How does a small helical binder grip a surface where greasy side chains are interspersed with polar and charged ones? The site on this DUF3077 domain-containing protein from Paracoccus is mostly helical, mixing leucine and valine with glycine, glutamine and arginine. The binder, a 70-residue miniprotein, meets it with two helices.

Target sequence: MSYPFHPENIIKTDQPEEWAGSCSYLVGSLVRTAQLALENTGSGACTDEERISAAASTLEIAQALLGIVIDGTEALQAKAGAGLYRRDEE

Starting binder: MEEWDEEDKELIELIIPITSGITAVIKQFLKGLASEDPEERKQAEEDLKEALKAVVEFLLEIFRLFRRKR

Backbone model:
């Protein structure tokens, strides 16, 4: 079985309501790196195919982590009383 | 416990729809990178470069939300 992403193995918290914050920084770093790789044309460090493939693979990892941001935000909304958890009697 | 004001709750409510949209946009541009049409591949690469700048800024807003609560 392939190794699945478990937020507690990458993010130093097992509280789901904190995943959006902790994971957003990691995803931001991956996305910025992919952006810089896409902009790094003509450097001679690798072929265009290698550059684009590396950026695409990095973004696939980032998309997996964005799923964790979504899952953690469900818990965050419940804890914060936001979204579907808002109290109308206020 | 931390208190979440109205501005915080509004941002929290945007996280899922915007993140879902980001995922869809990245997926679409990744498909364009695999196109057999070289002009489509080039356009997808350029579009992705620009889209990723906006993605980073949004992710930083999420990070800043949590940092303000410390």
């Amino acid at each position: 079985m392939s190794y699945p992403f478990h937020p507690e193995n990458i993010i130093k918290t097992d509280q789901p309501e904190e995943w959006a914050g902790s994971c957003s920084y990691l995803v931001g770093s991956l996305v910025r790196t992919a952006q810089l790789a896409l902009e790094n044309t003509g450097s001679g460090a690798c072929t265009d195919e290698e550059r684009i493939s590396a950026a695409a693979s990095t973004l696939e990892i980032a998309q997996a982590l964005l799923g964790i941001v979504i899952d953690g935000t469900e818990a965050l909304q419940a804890k914060a009383g936001a979204g579907l958890y808002r109290r109308d009697e206020e | 416990m931390e208190e979440w004001d109205e501005e915080d709750k509004e941002l929290i409510e945007l996280i899922i729809p915007i993140t879902s949209g980001i995922t869809a946009v990245i997926k679409q541009f990744l498909k364009g990178l695999a196109s057999e049409d070289p002009e489509e591949r080039k356009q997808a690469e350029e579009d992705l470069k620009e889209a990723l700048k906006a993605v980073v800024e949004f992710l930083l807003e999420i990070f800043r939300l949590f940092r303000r609560k410390r």

Structures and outcomes alike are computed, not measured: each binding change reflects how a structure prediction model rates that variant's interface. Every trial makes substitutions in the template, the best binder so far.

## Trial 1: E13G/E45D

Binder E13 touches target A82, hydrogen-bonds to the G83 backbone and forms a salt bridge with R86. Binder E45 pairs with target R51 and rests on I52. How does E13G/E45D affect binding?

Result: Greatly impaired binding is predicted.

The model cannot place this binder with confidence. Glycine may destabilize the first helix, or the shorter aspartate may fall short of target R51.

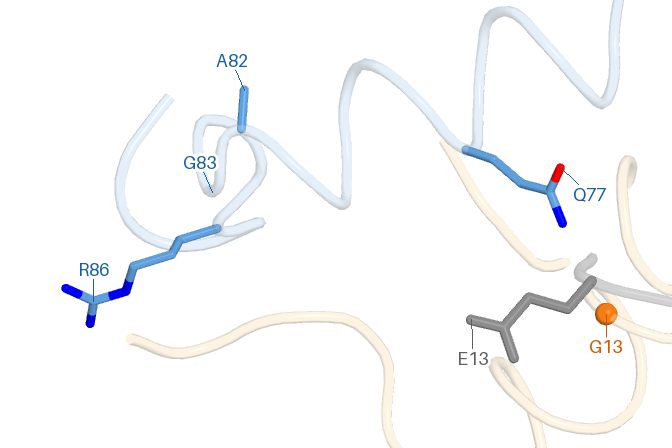
E13G near target Q77, A82, G83 and R86, with the old side chain gray, the new one orange and target residues blue. Each close-up shows one of several predicted models, with close polar atoms joined by dashes; the text follows the consensus of the predictions, so the two can differ.

## Trial 2: I16N/E45D

Binder I16 lies against target I70 and T73, while E45 has its salt bridge to target R51. Is I16N/E45D a gain, a loss or a wash?

Result: A large predicted loss.

Again, no reliable pose emerges. Asparagine is plausibly too polar for target I70, but E45D appears in both trials and could explain either.

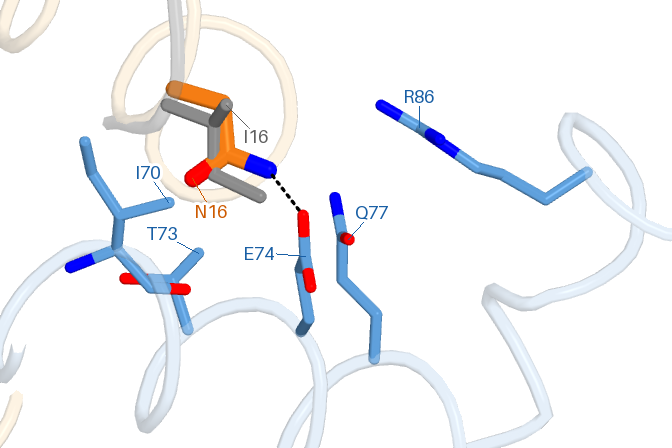
I16N near target I70, T73, E74, Q77 and R86.

## Trial 3: K9S/V56E

Binder K9 touches target G81, A82 and R86, and binder V56 sits on target V31 and R32. What would you anticipate from K9S/V56E?

Result: A steep computed decline.

The pose is too uncertain to read. A charge beside target V31 may be costly even with R32 nearby, though shortening binder K9 could also matter.

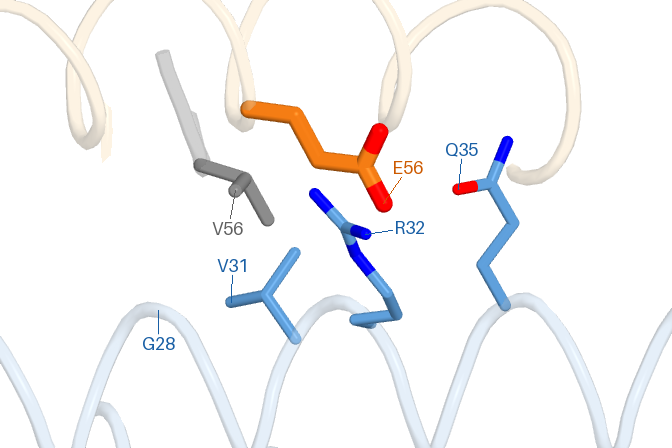
V56E near target G28, V31, R32 and Q35.

## Trial 4: W4L/I12L

Binder W4, in the opening loop, covers target L76 and A80. Binder I12 touches target L76, Q77 and A82. Does W4L/I12L hold the target more firmly?

Result: No, far less firmly, the model predicts.

Binder L12 meets target T73, L76 and Q77, but L4 finds no lasting contact, and binder E6 loses its salt bridge to target R86. Leucine may be too small to replace the tryptophan ring.

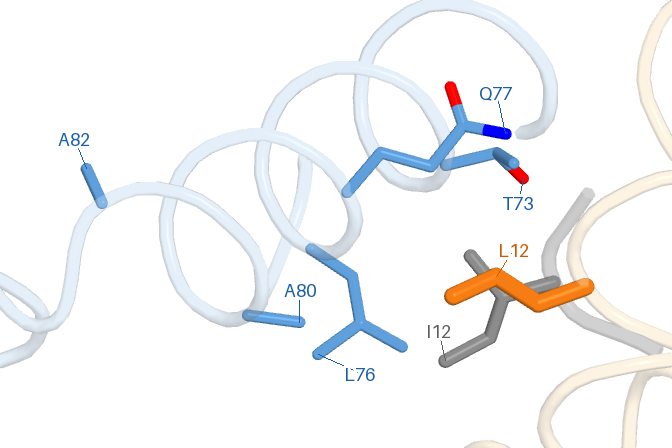
I12L near target T73, L76, Q77, A80 and A82.

## Trial 5: I12T/I16V

These two binder isoleucines span target I70, T73, L76, Q77 and A82. What does I12T/I16V do to binding?

Result: Modelled binding is badly impaired.

Binder V16 keeps target I70 and T73 and adds E74, but T12 retains only Q77. Binder W4 also leaves target L76 and A80. A small polar residue at 12 probably undermines this hydrophobic cluster.

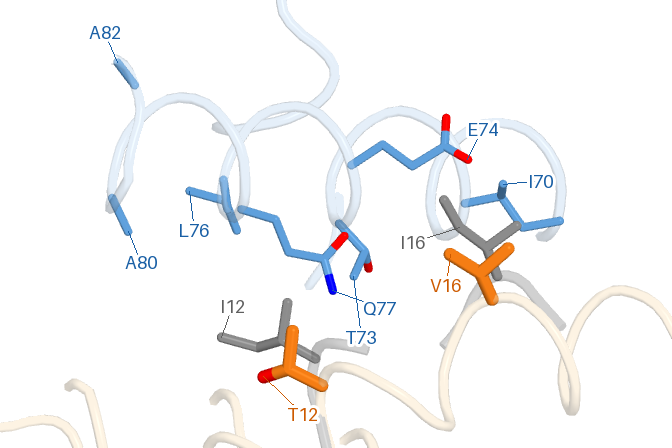
I16V and I12T near target I70, T73, E74, L76, Q77, A80 and A82.

## Trial 6: L59M/L60M

Binder L59 rests on target S24, V27 and G28, while L60 has no consistent partner. L59M/L60M: gain, loss or wash?

Result: A predicted gain, and this becomes the template.

Binder M59 keeps those contacts and adds target L66, while M60 reaches target Y25. Methionine is longer and more flexible than leucine, which probably extends the packing, though either substitution could be responsible.

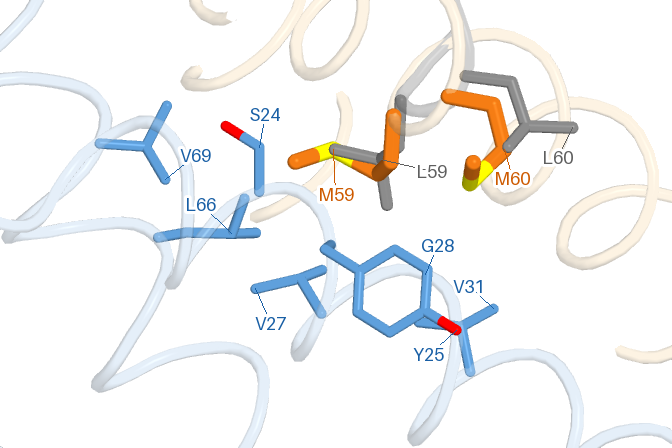
L59M and L60M near target S24, Y25, V27, G28, V31, L66 and V69.

## Trial 7: W4L/I12L

In this template, binder W4 still lies by target L76 and A80, and I12 touches target T73, L76 and Q77. What would you expect from W4L/I12L here?

Result: A sharp predicted decline.

Binder L4 again sits idle, L12 loses target T73, and E6 and K9 part from target R86. The methionines apparently cannot compensate for disruption at this end.

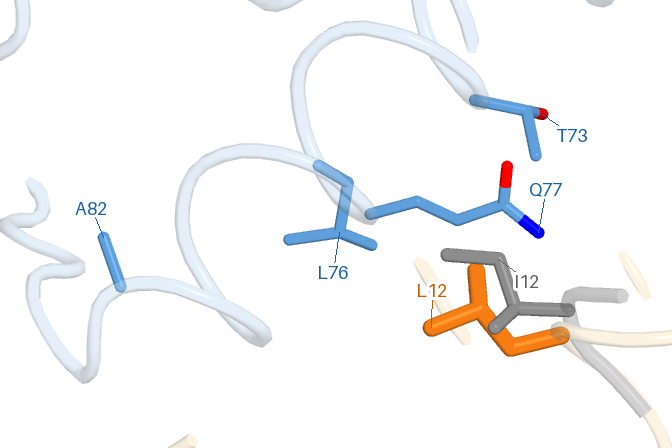
I12L near target T73, L76, Q77 and A82.

## Trial 8: I15L/L33Y

Binder I15 touches target T73, and binder L33 touches target I52. Does I15L/L33Y tighten the grip?

Result: No, the computed grip is much weaker.

Both replacements keep their partners, but binder T23 loses its backbone hydrogen bond to target Q63, and binder L52 leaves target A34. Tyrosine's bulk may shift the helices, though the contacts do not clearly explain so large a drop.

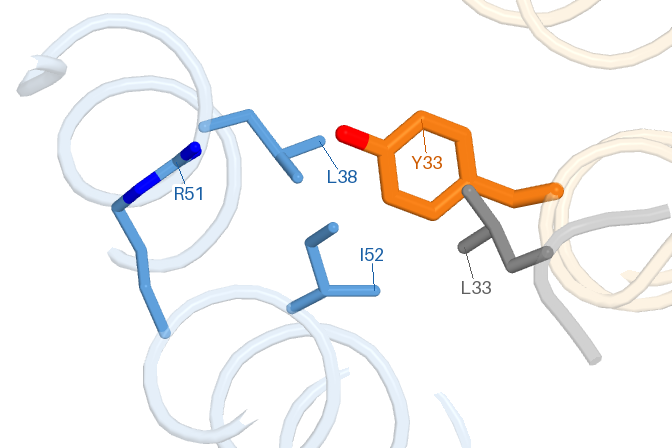
L33Y near target L38, R51 and I52.

## Trial 9: I12L/T23I

Binder I12 sits on target T73, L76 and Q77, and the backbone of binder T23 hydrogen-bonds to target Q63. How does binding respond to I12L/T23I?

Result: Predicted binding improves, and both substitutions join the template.

Binder L12 keeps the same partners. I23 preserves the backbone bond and adds target L66, so swapping a hydroxyl for hydrocarbon likely helps. Since leucine is acceptable at 12 here, W4L becomes the main suspect in trials 4 and 7.

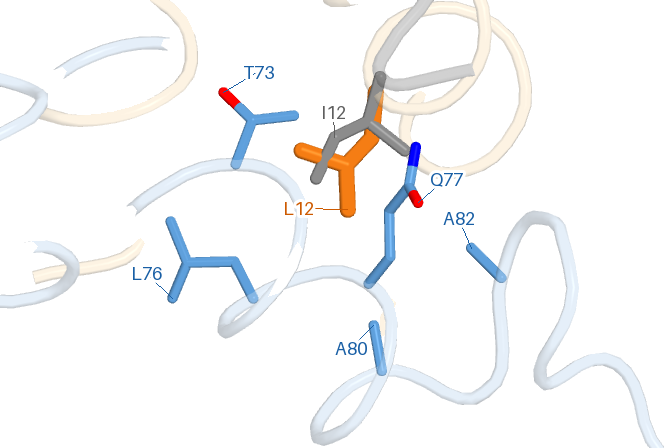
I12L near target T73, L76, Q77, A80 and A82.

## Trial 10: L12M/F63M

Binder L12 nestles against target T73, L76 and Q77, and binder F63 against target Y25. Is L12M/F63M a gain, a loss or a wash?

Result: A loss, by the model's estimate.

Binder M63 keeps target Y25 and adds S24. M12 stops packing against target Q77, though its backbone bond survives, and binder W4 leaves target A80. Position 12 may need a branched hydrophobe to steady its neighbors.

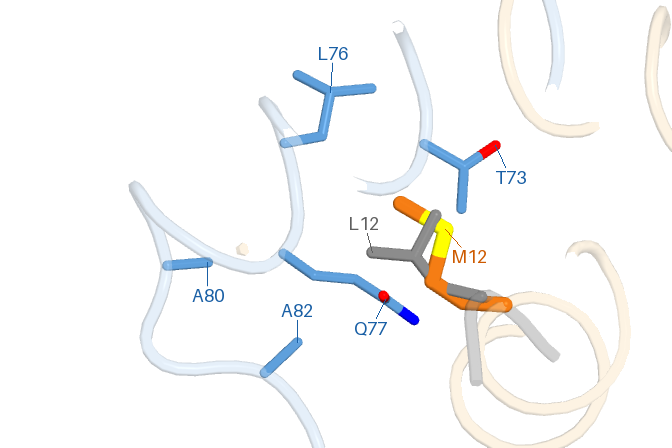
L12M near target T73, L76, Q77, A80 and A82.

## Trial 11: E13Y/F66T

Binder E13 engages target A82, G83 and R86, while binder F66 covers target A20, G21 and L76. What might E13Y/F66T bring?

Result: Essentially no predicted change, so the template stays.

Binder Y13 only grazes target Q77, and T66 gives up target L76. The salt bridges from binder E6 and E13 to target R86 vanish, suggesting they are dispensable here. Trial 1 may therefore owe more to glycine itself or to E45D.

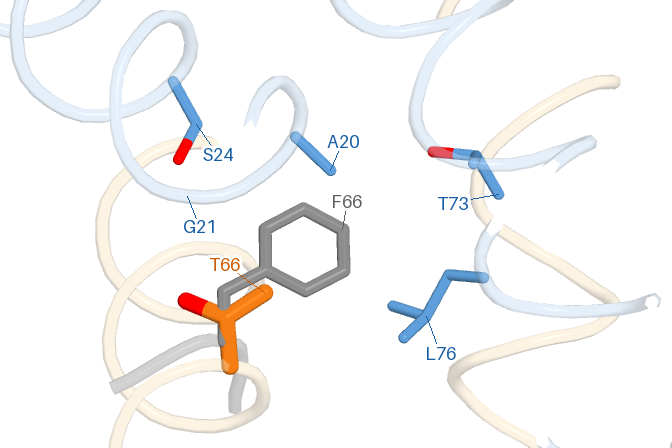
F66T near target A20, G21, S24, T73 and L76.

## Trial 12: K9F/K27T

Binder K9 hydrogen-bonds to the backbone of target A80 and touches A82 and the like-charged R86. Binder K27 brushes target Q63. Is the target held more firmly with K9F/K27T?

Result: No, less firmly in the prediction.

Binder T27 stays peripheral. F9 lands on target L76, Q77 and A80 without the hydrogen bond, and binder W4 shifts from target A80 to L76. The two rings may compete for one patch.

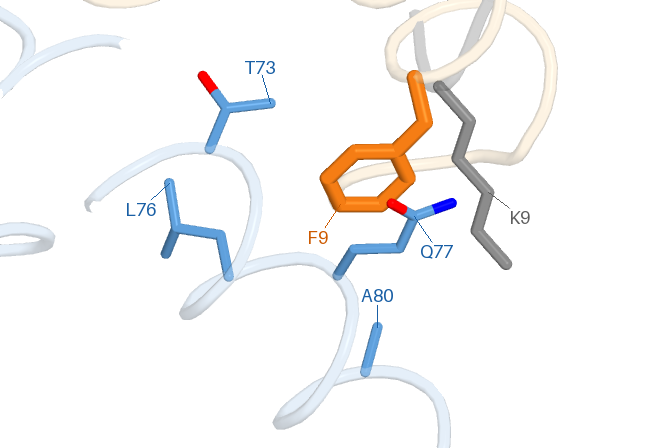
K9F near target T73, L76, Q77 and A80, with the old binder laid onto the new pose.

## Trial 13: V56Y/I62V

Binder V56 contacts target V31 and R32, and binder I62 contacts target S24. What happens to binding with V56Y/I62V?

Result: Modelled binding improves, making this the template.

Binder V62 keeps target S24, while Y56 lies over target G28 and R32. Glycine leaves room for a ring, and aromatic faces pair well with arginine. That makes tyrosine the likelier contributor, though it is not tested alone.

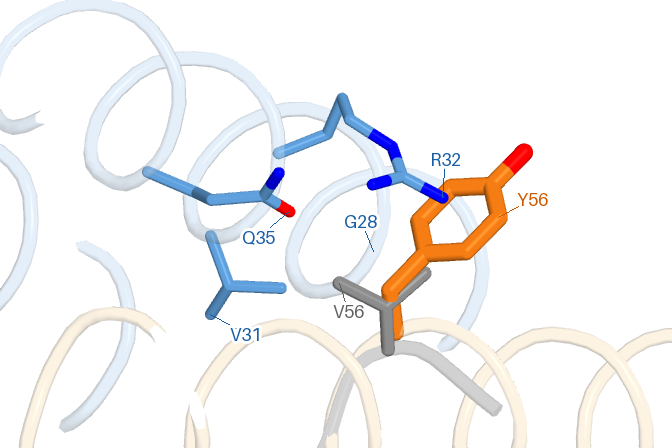
V56Y near target G28, V31, R32 and Q35.

## Trial 14: I16V/S20R

Binder I16 touches target I70, T73 and E74, whereas S20 skims target I70. Gain, loss or wash for I16V/S20R?

Result: A computed wash, and neither is kept.

Binder V16 retains only target T73, while R20 leans on target I70 and forms a salt bridge with E74. These effects may cancel. Valine's acceptability here points toward I12T as the trouble in trial 5.

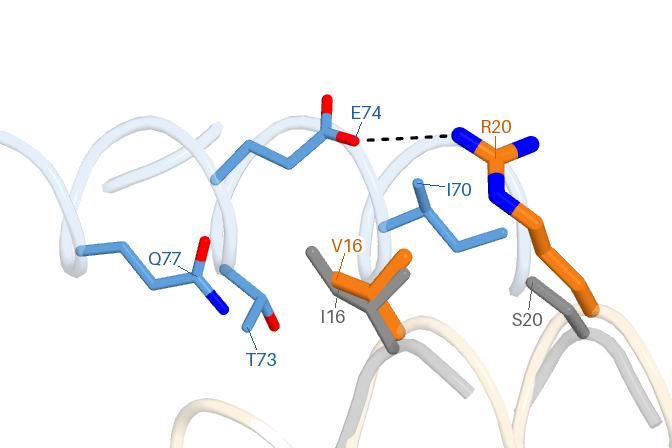
I16V and S20R near target I70, T73, E74 and Q77.

## Trial 15: K27Q/A51H

Binder K27 makes glancing contact with target Q63, and A51 has no regular partner. What would you anticipate from K27Q/A51H?

Result: Essentially no change is predicted, and the template stands.

Binder Q27 and H51 are just as uninvolved, probably because both lie outside the packed interface.

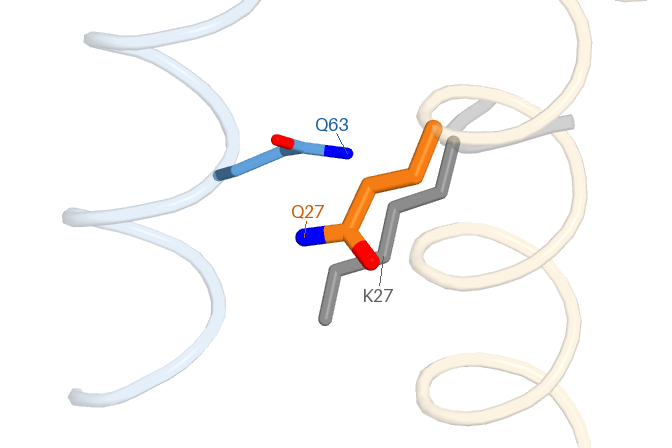
K27Q near target Q63.

## Trial 16: S20R/F63H

Binder S20 lies at the edge of target I70, and F63 rests on target Y25. Does S20R/F63H bind more firmly?

Result: No, about as firmly in the model, so neither is adopted.

This time binder R20 forms no salt bridge, suggesting that pairing is unreliable. H63 touches target S24 and Y25, its ring apparently standing in for phenylalanine.

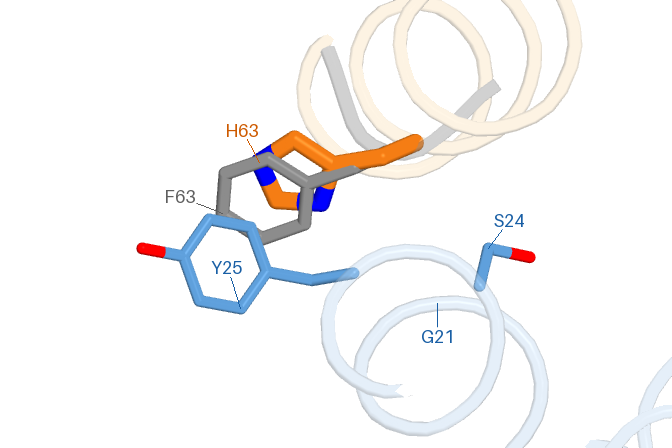
F63H near target G21, S24 and Y25.

## What the target wants

The best design comes from trial 13 and carries I12L/T23I/V56Y/L59M/L60M/I62V. Its interface is confidently modelled, and its predicted binding is far better than the starting binder's.

Final binder: MEEWDEEDKELLELIIPITSGIIAVIKQFLKGLASEDPEERKQAEEDLKEALKAVYEFMMEVFRLFRRKR

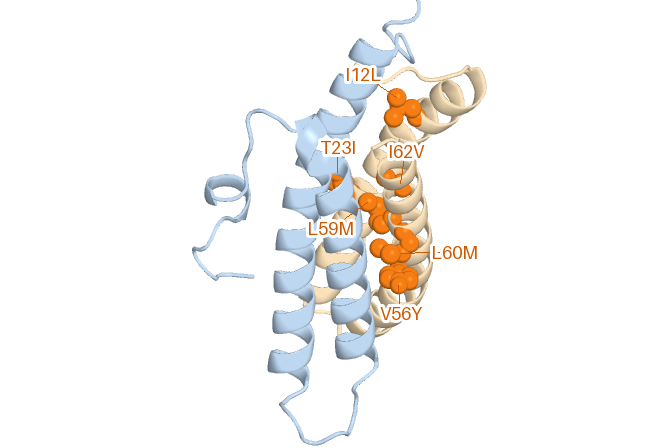
The final complex, with the target pale blue, the binder pale orange and side chains that differ from the start as orange spheres.

The predictions favor extended hydrophobic packing, although paired substitutions leave individual credit uncertain. On the binder's first helix, that means leucine or isoleucine at 12 against target T73, L76 and Q77, and isoleucine at 23 against target L66. On the second, it means tyrosine at 56 over target G28 and R32, and methionines at 59 and 60 reaching target L66 and Y25. Binder T19, I26, L30, L48, L52 and V55 complete the packing but go untested.

The model also favors keeping binder W4 on target A80, K9 beside it, a branched hydrophobe at 16, and E45 paired with target R51. Binder positions 20, 27, 51, 63 and 66 look more forgiving, as do the salt bridges to target R86.

The likeliest things to avoid are shrinking binder W4, crowding it with another ring, or putting small polar residues at 12 or 16. Glycine at 13, tyrosine at 33 and glutamate at 56 also appear only in designs predicted to bind much more weakly.